A nanobody against ribosome hibernation promoting factor

Our target is ribosome hibernation promoting factor from Planctomycetota, one of a family of proteins that help bacteria keep idle ribosomes inactive.

The target sequence, which may be a single domain: MRIDVVGLKFELTDAIREYAESKSEKLTRYFDRTQMITIRLSERTKRAGEFDVEIVTDVEKHENFVSTASGDDLYLTIDSAVNKMSRQLTDFKEKLKLSSHHPDAPR

The starting nanobody: EVQLVESGGGLVQPGGSLRLSCAASGFSFEYYAMSWVRQAPGKGLEWVAVISEDGGKTDYVDSVKGRFTISRDNAKKSLYLQMNSLRAEDTAVYYCARNSPLDPFLRGGRYGVRGQGTLVTVSS

The predicted pose of the binder on its target:
């Protein structure tokens, strides 16, 4: 399982990379089919001090999950995107549990 | 909401000293490199100094090296500039600026996240 942090145009500082990796680590524990998490960070060129975060989570035998967040504090924006991804993965995990517990599932 | 509020400016004679302060709120101050920038009358913004997130790395424009010291207190969410041996050419509005976390050591870059400034006048 791999976490990739990518900054638009420039190399990220160790502080940003470590923060994003640390906050994303729990996503790997929510769902064991998670293969890769990519976190893309950017600052808007026309609105200095506004940031966009996109998280793409590759899951075994499923379409990728995507979350996005924007804000004026990159670290809080990372938190928001991670929380949105956590909800998506949790919802999908619950959907799988309901499918596997369905007593009338087709043969 | 990001807020940066500068204080400590004033009128001082050549050779004098001032200490500027900047109070930060509304963001995770300790995760950002910070800069002082200044604007002399009729001129553009000039980068003066930068300090890293933990205070361990600093840099200065050549014209202030040895006279100005940038510092920070992350517990108080505050940035400082100690200005010694002041000269007439240091007269400017001084702004506290938050560096981009994606371009943390950018001397001539984007300073759109800054306060309203504090005026320093160095005159006989």
């Amino acid at each position: 399982m791999r976490i990739d942090v990518v900054g638009l145009k420039f190399e990220l500082t160790d502080a940003i990379r470590e923060y994003a990796e640390s906050k994303s680590e729990k996503l790997t524990r929510y769902f064991d089919r998670t293969q890769m998490i990519t976190i893309r960070l950017s600052e808007r060129t026309k609105r200095a001090g506004e940031f966009d975060v996109e998280i793409v989570t590759d899951v075994e035998k499923h379409e990728n999950f995507v979350s996005t967040a924007s804000g004026d504090d990159l670290y809080l924006t990372i938190d928001s995107a991670v929380n949105k991804m956590s909800r998506q993965l949790t919802d999908f995990k619950e959907k799988l549990k309901l499918s596997s517990h369905h007593p009338d599932a087709p043969r | 909401e990001v807020q940066l509020v500068e204080s400590g400016g004033g009128l001082v004679q050549p050779g004098g000293s001032l200490r500027l302060s900047c109070a930060a709120s509304g963001f995770s101050f300790e995760y950002y490199a910070m800069s002082w920038v200044r604007q002399a009358p009729g001129k553009g913004l000039e980068w003066v100094a930068v300090i890293s997130e933990d205070g361990g790395k600093t840099d200065y424009v050549d014209s202030v090296k040895g006279r100005f010291t940038i510092s920070r207190d992350n517990a108080k969410k505050s940035l400082y500039l100690q200005m010694n041996s002041l000269r007439a050419e240091d007269t400017a509005v001084y702004y506290c600026a938050r560096n981009s976390p994606l371009d943390p050591f950018l001397r001539g870059g984007r300073y759109g996240v800054r306060g309203q400034g504090t005026l320093v006048t160095v005159s006989s």

Both chains are numbered sequentially, with no antibody scheme. The site takes in target helix residues I16, Y19 and L74 to L76, strand residues L41 to E43 and F51, and loops around F10, A48 and D73. The nanobody meets it mainly through two loops, CDR1 (here, positions 27 to 32) and CDR3 (98 to 113). All structures and binding effects are computed, not measured, and may be mistaken.

1. With the starting design as the baseline, F27Y/Y32F sharply lowers predicted affinity. Beforehand, both binder rings rest against target D73, and Y32 also touches target Y75 and hydrogen bonds to D73 and the L74 backbone. The mutant cannot be placed reliably. Losing the Y32 hydroxyl is a plausible cost, but we cannot separate the two substitutions.

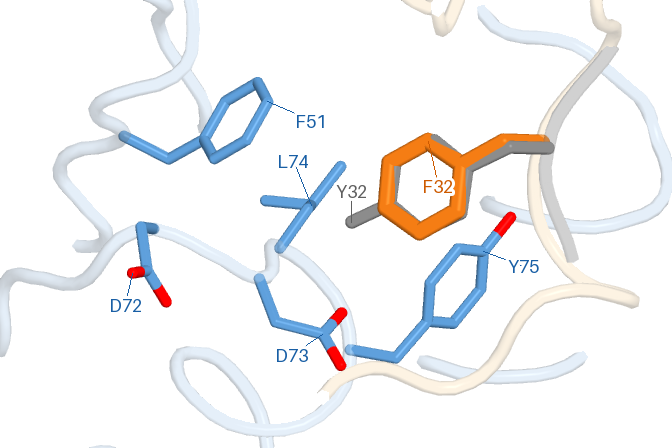
Y32F is overlaid on the earlier pose near target D73, L74 and Y75, with the old side chain gray, the new one orange and target residues blue. Each close-up shows one of several predicted models, with close polar atoms joined by dashes; only those that persist from model to model count as bonds in the text.

2. With Y32R on the binder, predicted binding is far below that of the start, and no dependable pose emerges. This time position 32 changes alone. Arginine might seem a good partner for the acidic target D73, but it probably cannot reproduce tyrosine's combination of a flat ring and a precisely placed hydroxyl.

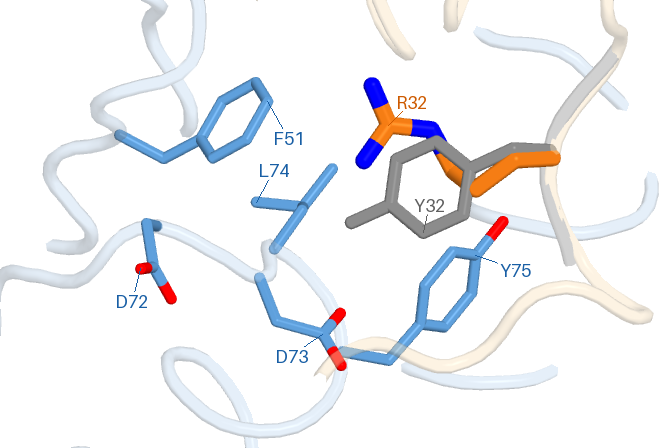
Y32R is overlaid on the earlier pose beside target D73, L74 and Y75.

3. The effect of S28T/G112W is improved predicted engagement, and we carry both forward. Binder T28 keeps serine's hydrogen bonds to target D73 and, with its extra methyl group, also nestles against D73 and L76. Binder G112 only grazes target A48, whereas W112 lies against A48 and G49 and hydrogen bonds to the A48 backbone. Elsewhere, binder V2 gains a backbone hydrogen bond to target D72, while binder S100 loses its bond to E43. Added packing at either position could explain the gain.

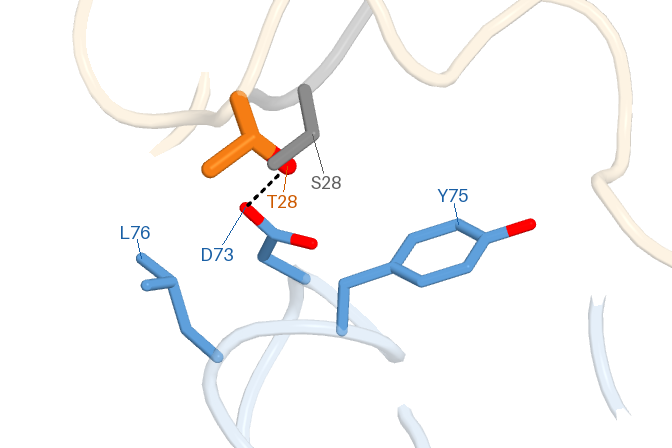
S28T is shown with target D73, Y75 and L76.

4. We assess F27K/S100N, and the mutant is predicted to perform like the best design so far, which we keep. Binder K27 trades the ring's contact with target D73 for contact with L76 and a salt bridge to D79, while binder N100 hydrogen bonds to E43. Binder R98 and R114 gain salt bridges to target D73 and D72, respectively, but V2 lets go of D72 and T28 loses its backbone bond to D73. The gains and losses appear to cancel.

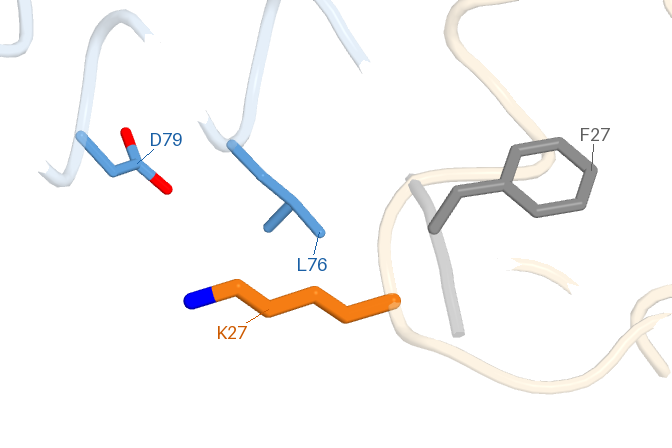
F27K is shown near target L76 and D79, with the old binder overlaid on the new pose.

5. Against the best design so far, Y31W/Y32F greatly lowers predicted affinity. Binder Y31 ordinarily sits against target Y19 and Y75. Tryptophan may be too bulky there, and F32 lacks the hydrogen-bonding hydroxyl, but without a trustworthy pose we cannot divide the blame.

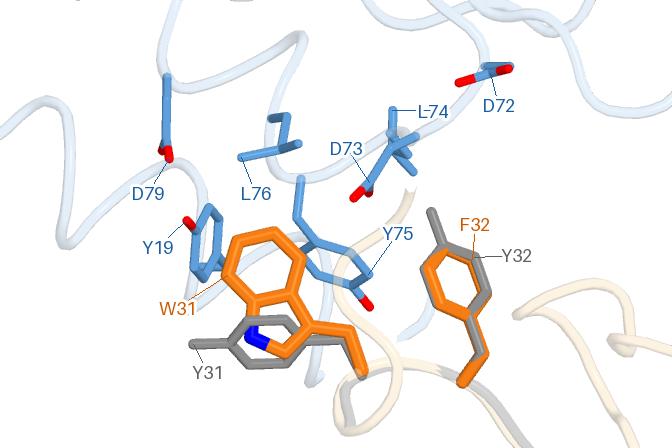
Y31W/Y32F is overlaid on the earlier pose near target Y19, D73 and Y75.

6. With Y32R/P101D, computed binding falls steeply, and the binder's placement is uncertain. Binder P101 normally touches target F51 and L74, hydrophobic neighbors that should suit a charged aspartate poorly. However, Y32R is already damaging alone, so this mutant says little about position 101.

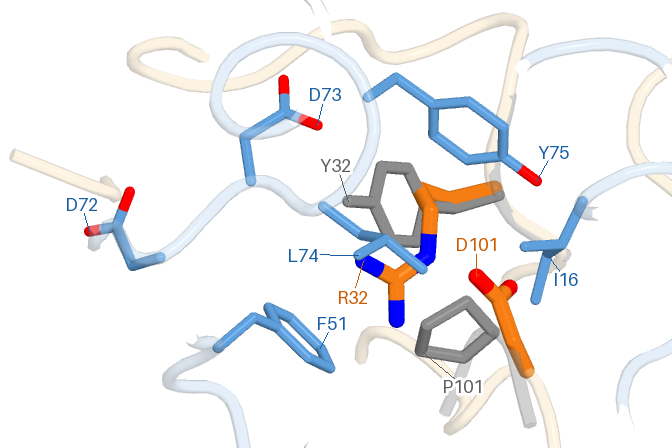
Y32R/P101D is overlaid on the earlier pose near target F51, D73 and L74.

7. The effect of R110H is reduced predicted engagement relative to the best design so far. Binder R110 forms a salt bridge with target E43, while histidine makes no lasting contact. Being shorter and mostly uncharged, it is probably a poor replacement in that pairing.

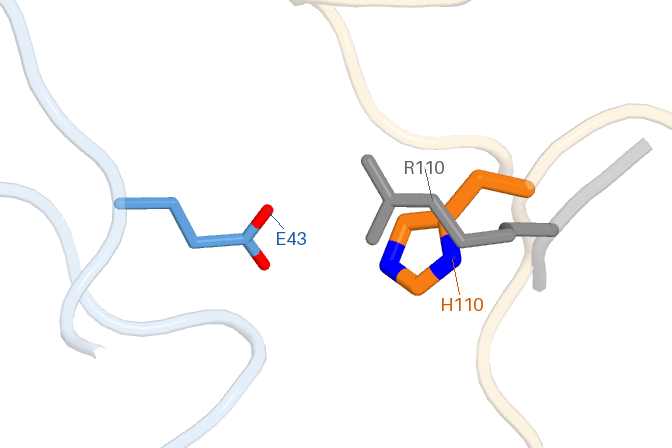
R110H is shown with target E43.

8. We assess Y32E/S100H, and it is predicted to underperform the best design so far by a wide margin. Binder S100 has no stable contact to lose at this stage, but Y32E removes the ring and would put an acid beside target D73. Repulsion is a reasonable guess, though the pose is unresolved and the histidine may contribute.

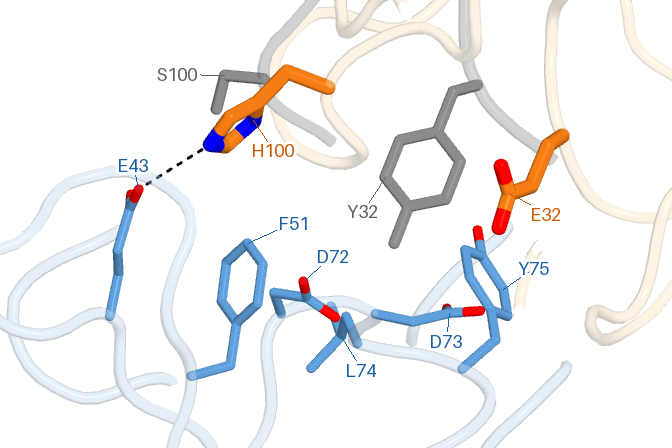
Y32E/S100H is shown with target E43, D73, L74 and Y75.

9. With the best design so far as the baseline, L102F raises predicted affinity, and we keep it. Binder L102 touches target F10 and E43. Phenylalanine keeps both and also reaches L12, I16, L41, S42, F51 and L74, suggesting that the larger ring fills a mostly hydrophobic pocket more completely. Binder S100 regains its hydrogen bond to target E43. The improvement comes even though binder R110 loses its salt bridge and W112 its packing against target A48 and G49.

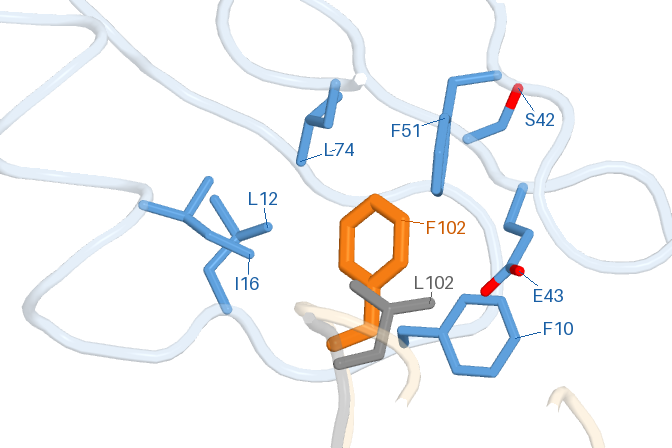
L102F is shown among target F10, L12, I16, F51 and L74.

10. With Y32S/S100D on the binder, predicted binding is far down on the best design so far, and there is no reliable pose. Serine is probably too short to make tyrosine's contacts. Meanwhile, aspartate at 100 would replace a hydrogen bond to target E43 with a meeting of like charges. Either could be costly.

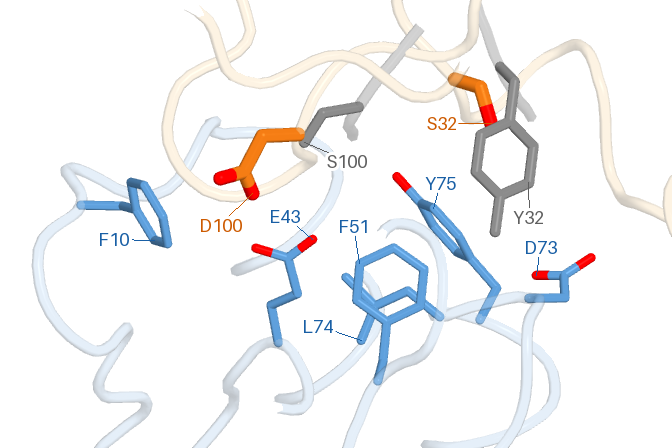
Y32S/S100D is shown with target E43, D73, L74 and Y75.

11. The effect of P101L is greatly reduced predicted engagement, with no convincing placement of the binder. Leucine is hydrophobic, so that property alone does not seem to satisfy target F51 and L74. Proline's compact ring may fit them better, or its rigid backbone may hold CDR3 in shape.

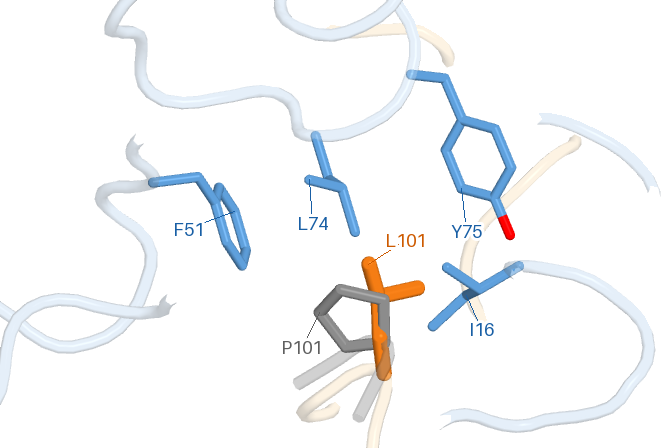
P101L is shown with target I16, F51, L74 and Y75.

12. We assess D103R/Y111R, and it is predicted to outperform the best design so far, so both substitutions stay. Binder D103 has no persistent contact by now, whereas R103 lies against target F10. Binder Y111 touches target F10, E43 and A48; R111 keeps only A48 of these, but adds a hydrogen bond to the T45 backbone. Arginine's length and hydrogen-bonding tip plausibly suit both places, though neither substitution can claim the credit alone.

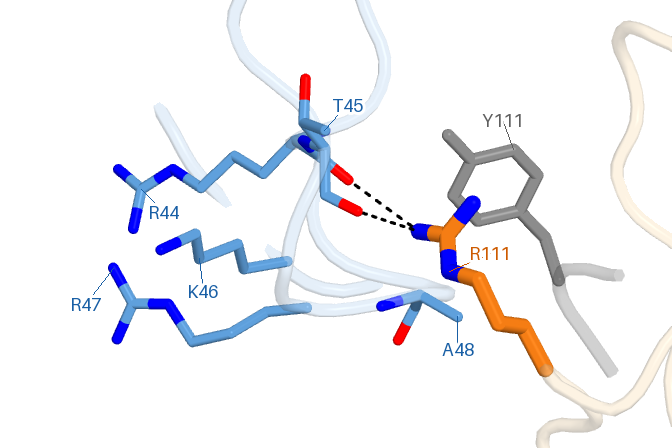
Y111R is shown beside target R44 to A48, with the old binder overlaid on the new pose.

13. Against that new baseline, S100H/R103L sharply lowers predicted affinity. Binder H100 still hydrogen bonds to target E43 and now presses against it, while L103 loses arginine's contact with target F10. Binder R98 also loses its bond to the target G49 backbone, and F102 its contact with E43. Crowding at 100, the loss at 103, or both may be responsible.

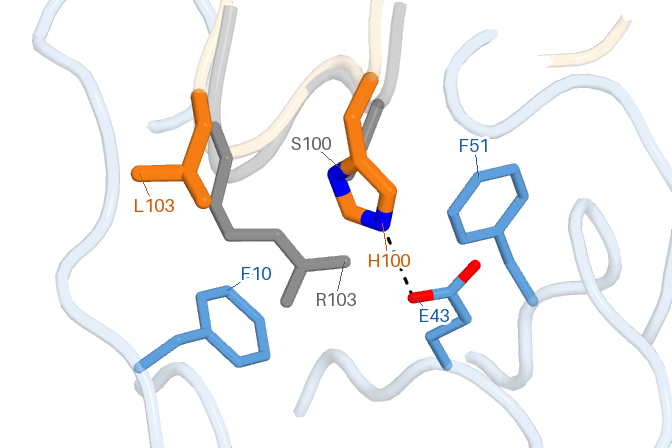
S100H/R103L is shown with target F10, E43 and F51.

14. With P101R on the binder, expected binding drops far below the best design so far, and the pose is undetermined. A long, charged side chain replaces the proline that sits against target F51 and L74. As with leucine, the likely problem is the loss of a small, rigid residue.

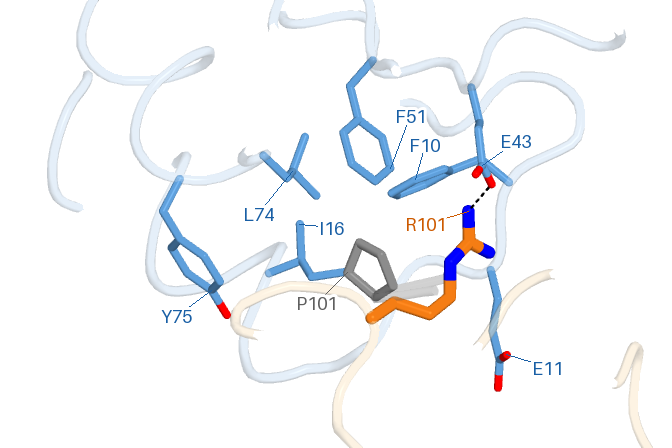
P101R is shown with target I16, E43, F51 and L74.

15. The effect of T28S/Y32F is reduced predicted engagement, though the drop is milder than in the earlier mutants at 32. Binder S28 keeps its hydrogen bonds to target D73 but gives up threonine's packing against D73 and L76. Binder F32 does the reverse, staying against D73 and Y75 but losing the hydrogen bonds to D73 and the L74 backbone. Both the methyl and the hydroxyl may therefore matter.

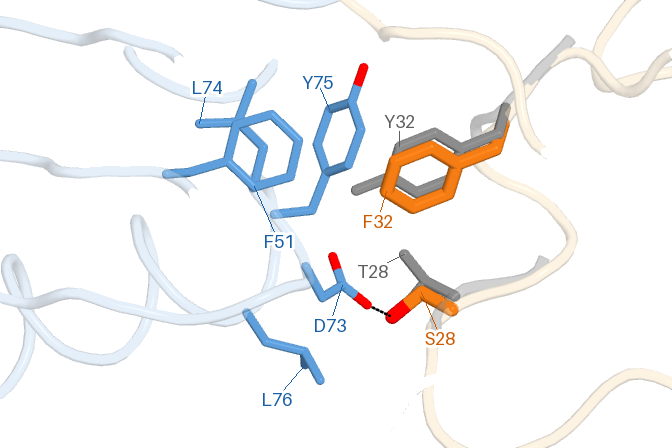
T28S/Y32F is shown with target D73, L74, Y75 and L76.

16. We assess P104A/R111K, and it is predicted to fall far short of the best design so far. Binder A104 loses proline's contact with target T13. Binder K111 merely brushes target T45 and A48, without arginine's hydrogen bond to the backbone. CDR3 thus seems to lose two footholds, whose separate costs we cannot tell.

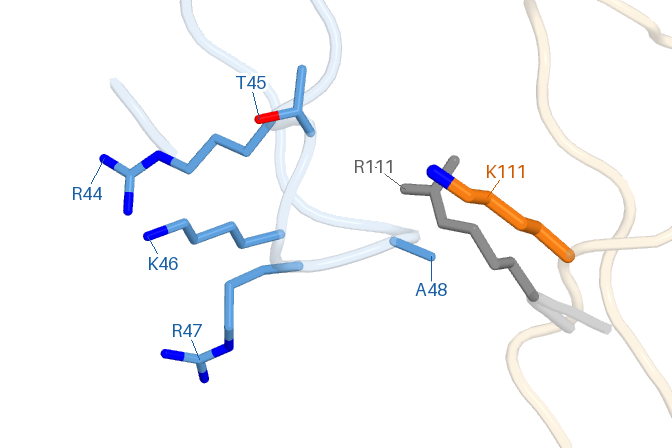
R111K is shown beside target R44 to A48.

The best design overall is mutant 12, which carries S28T/L102F/D103R/Y111R/G112W. It is predicted to bind far better than the start, with moderate confidence in the modelled interface.

Its sequence: EVQLVESGGGLVQPGGSLRLSCAASGFTFEYYAMSWVRQAPGKGLEWVAVISEDGGKTDYVDSVKGRFTISRDNAKKSLYLQMNSLRAEDTAVYYCARNSPFRPFLRGGRRWVRGQGTLVTVSS

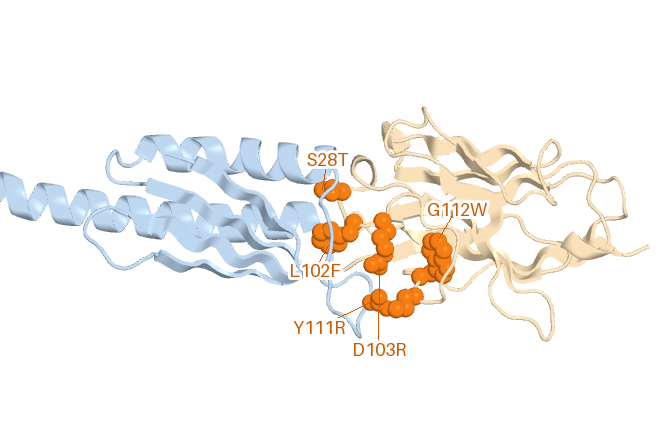
The whole final complex is shown with the target pale blue, the binder pale orange and side chains that differ from the start as orange spheres.

So what does this target want from a binder? In CDR1, the predictions favor tyrosine at 32, offering both a ring and a hydroxyl to target D73 through Y75. Every mutant that replaces it fares worse, although only arginine is tested alone. Around it, the favored design has threonine at 28 and aromatic rings at 27 and 31, while binder V2 and R98 hydrogen bond to target D72.

In CDR3, the predictions most clearly favor compact proline at 101 and a large hydrophobic ring at 102, both against target F51 and L74. Paired substitutions give more tentative support to a small polar serine at 100, proline at 104, and arginines at 103 and 111, facing target F10 and T45. Binder R110 and W112 remain, but neither holds a steady contact in the final model. The predictions argue against removing the tyrosine at 32 or putting a long side chain at 101 and, less certainly, against placing acids beside target D73 and E43.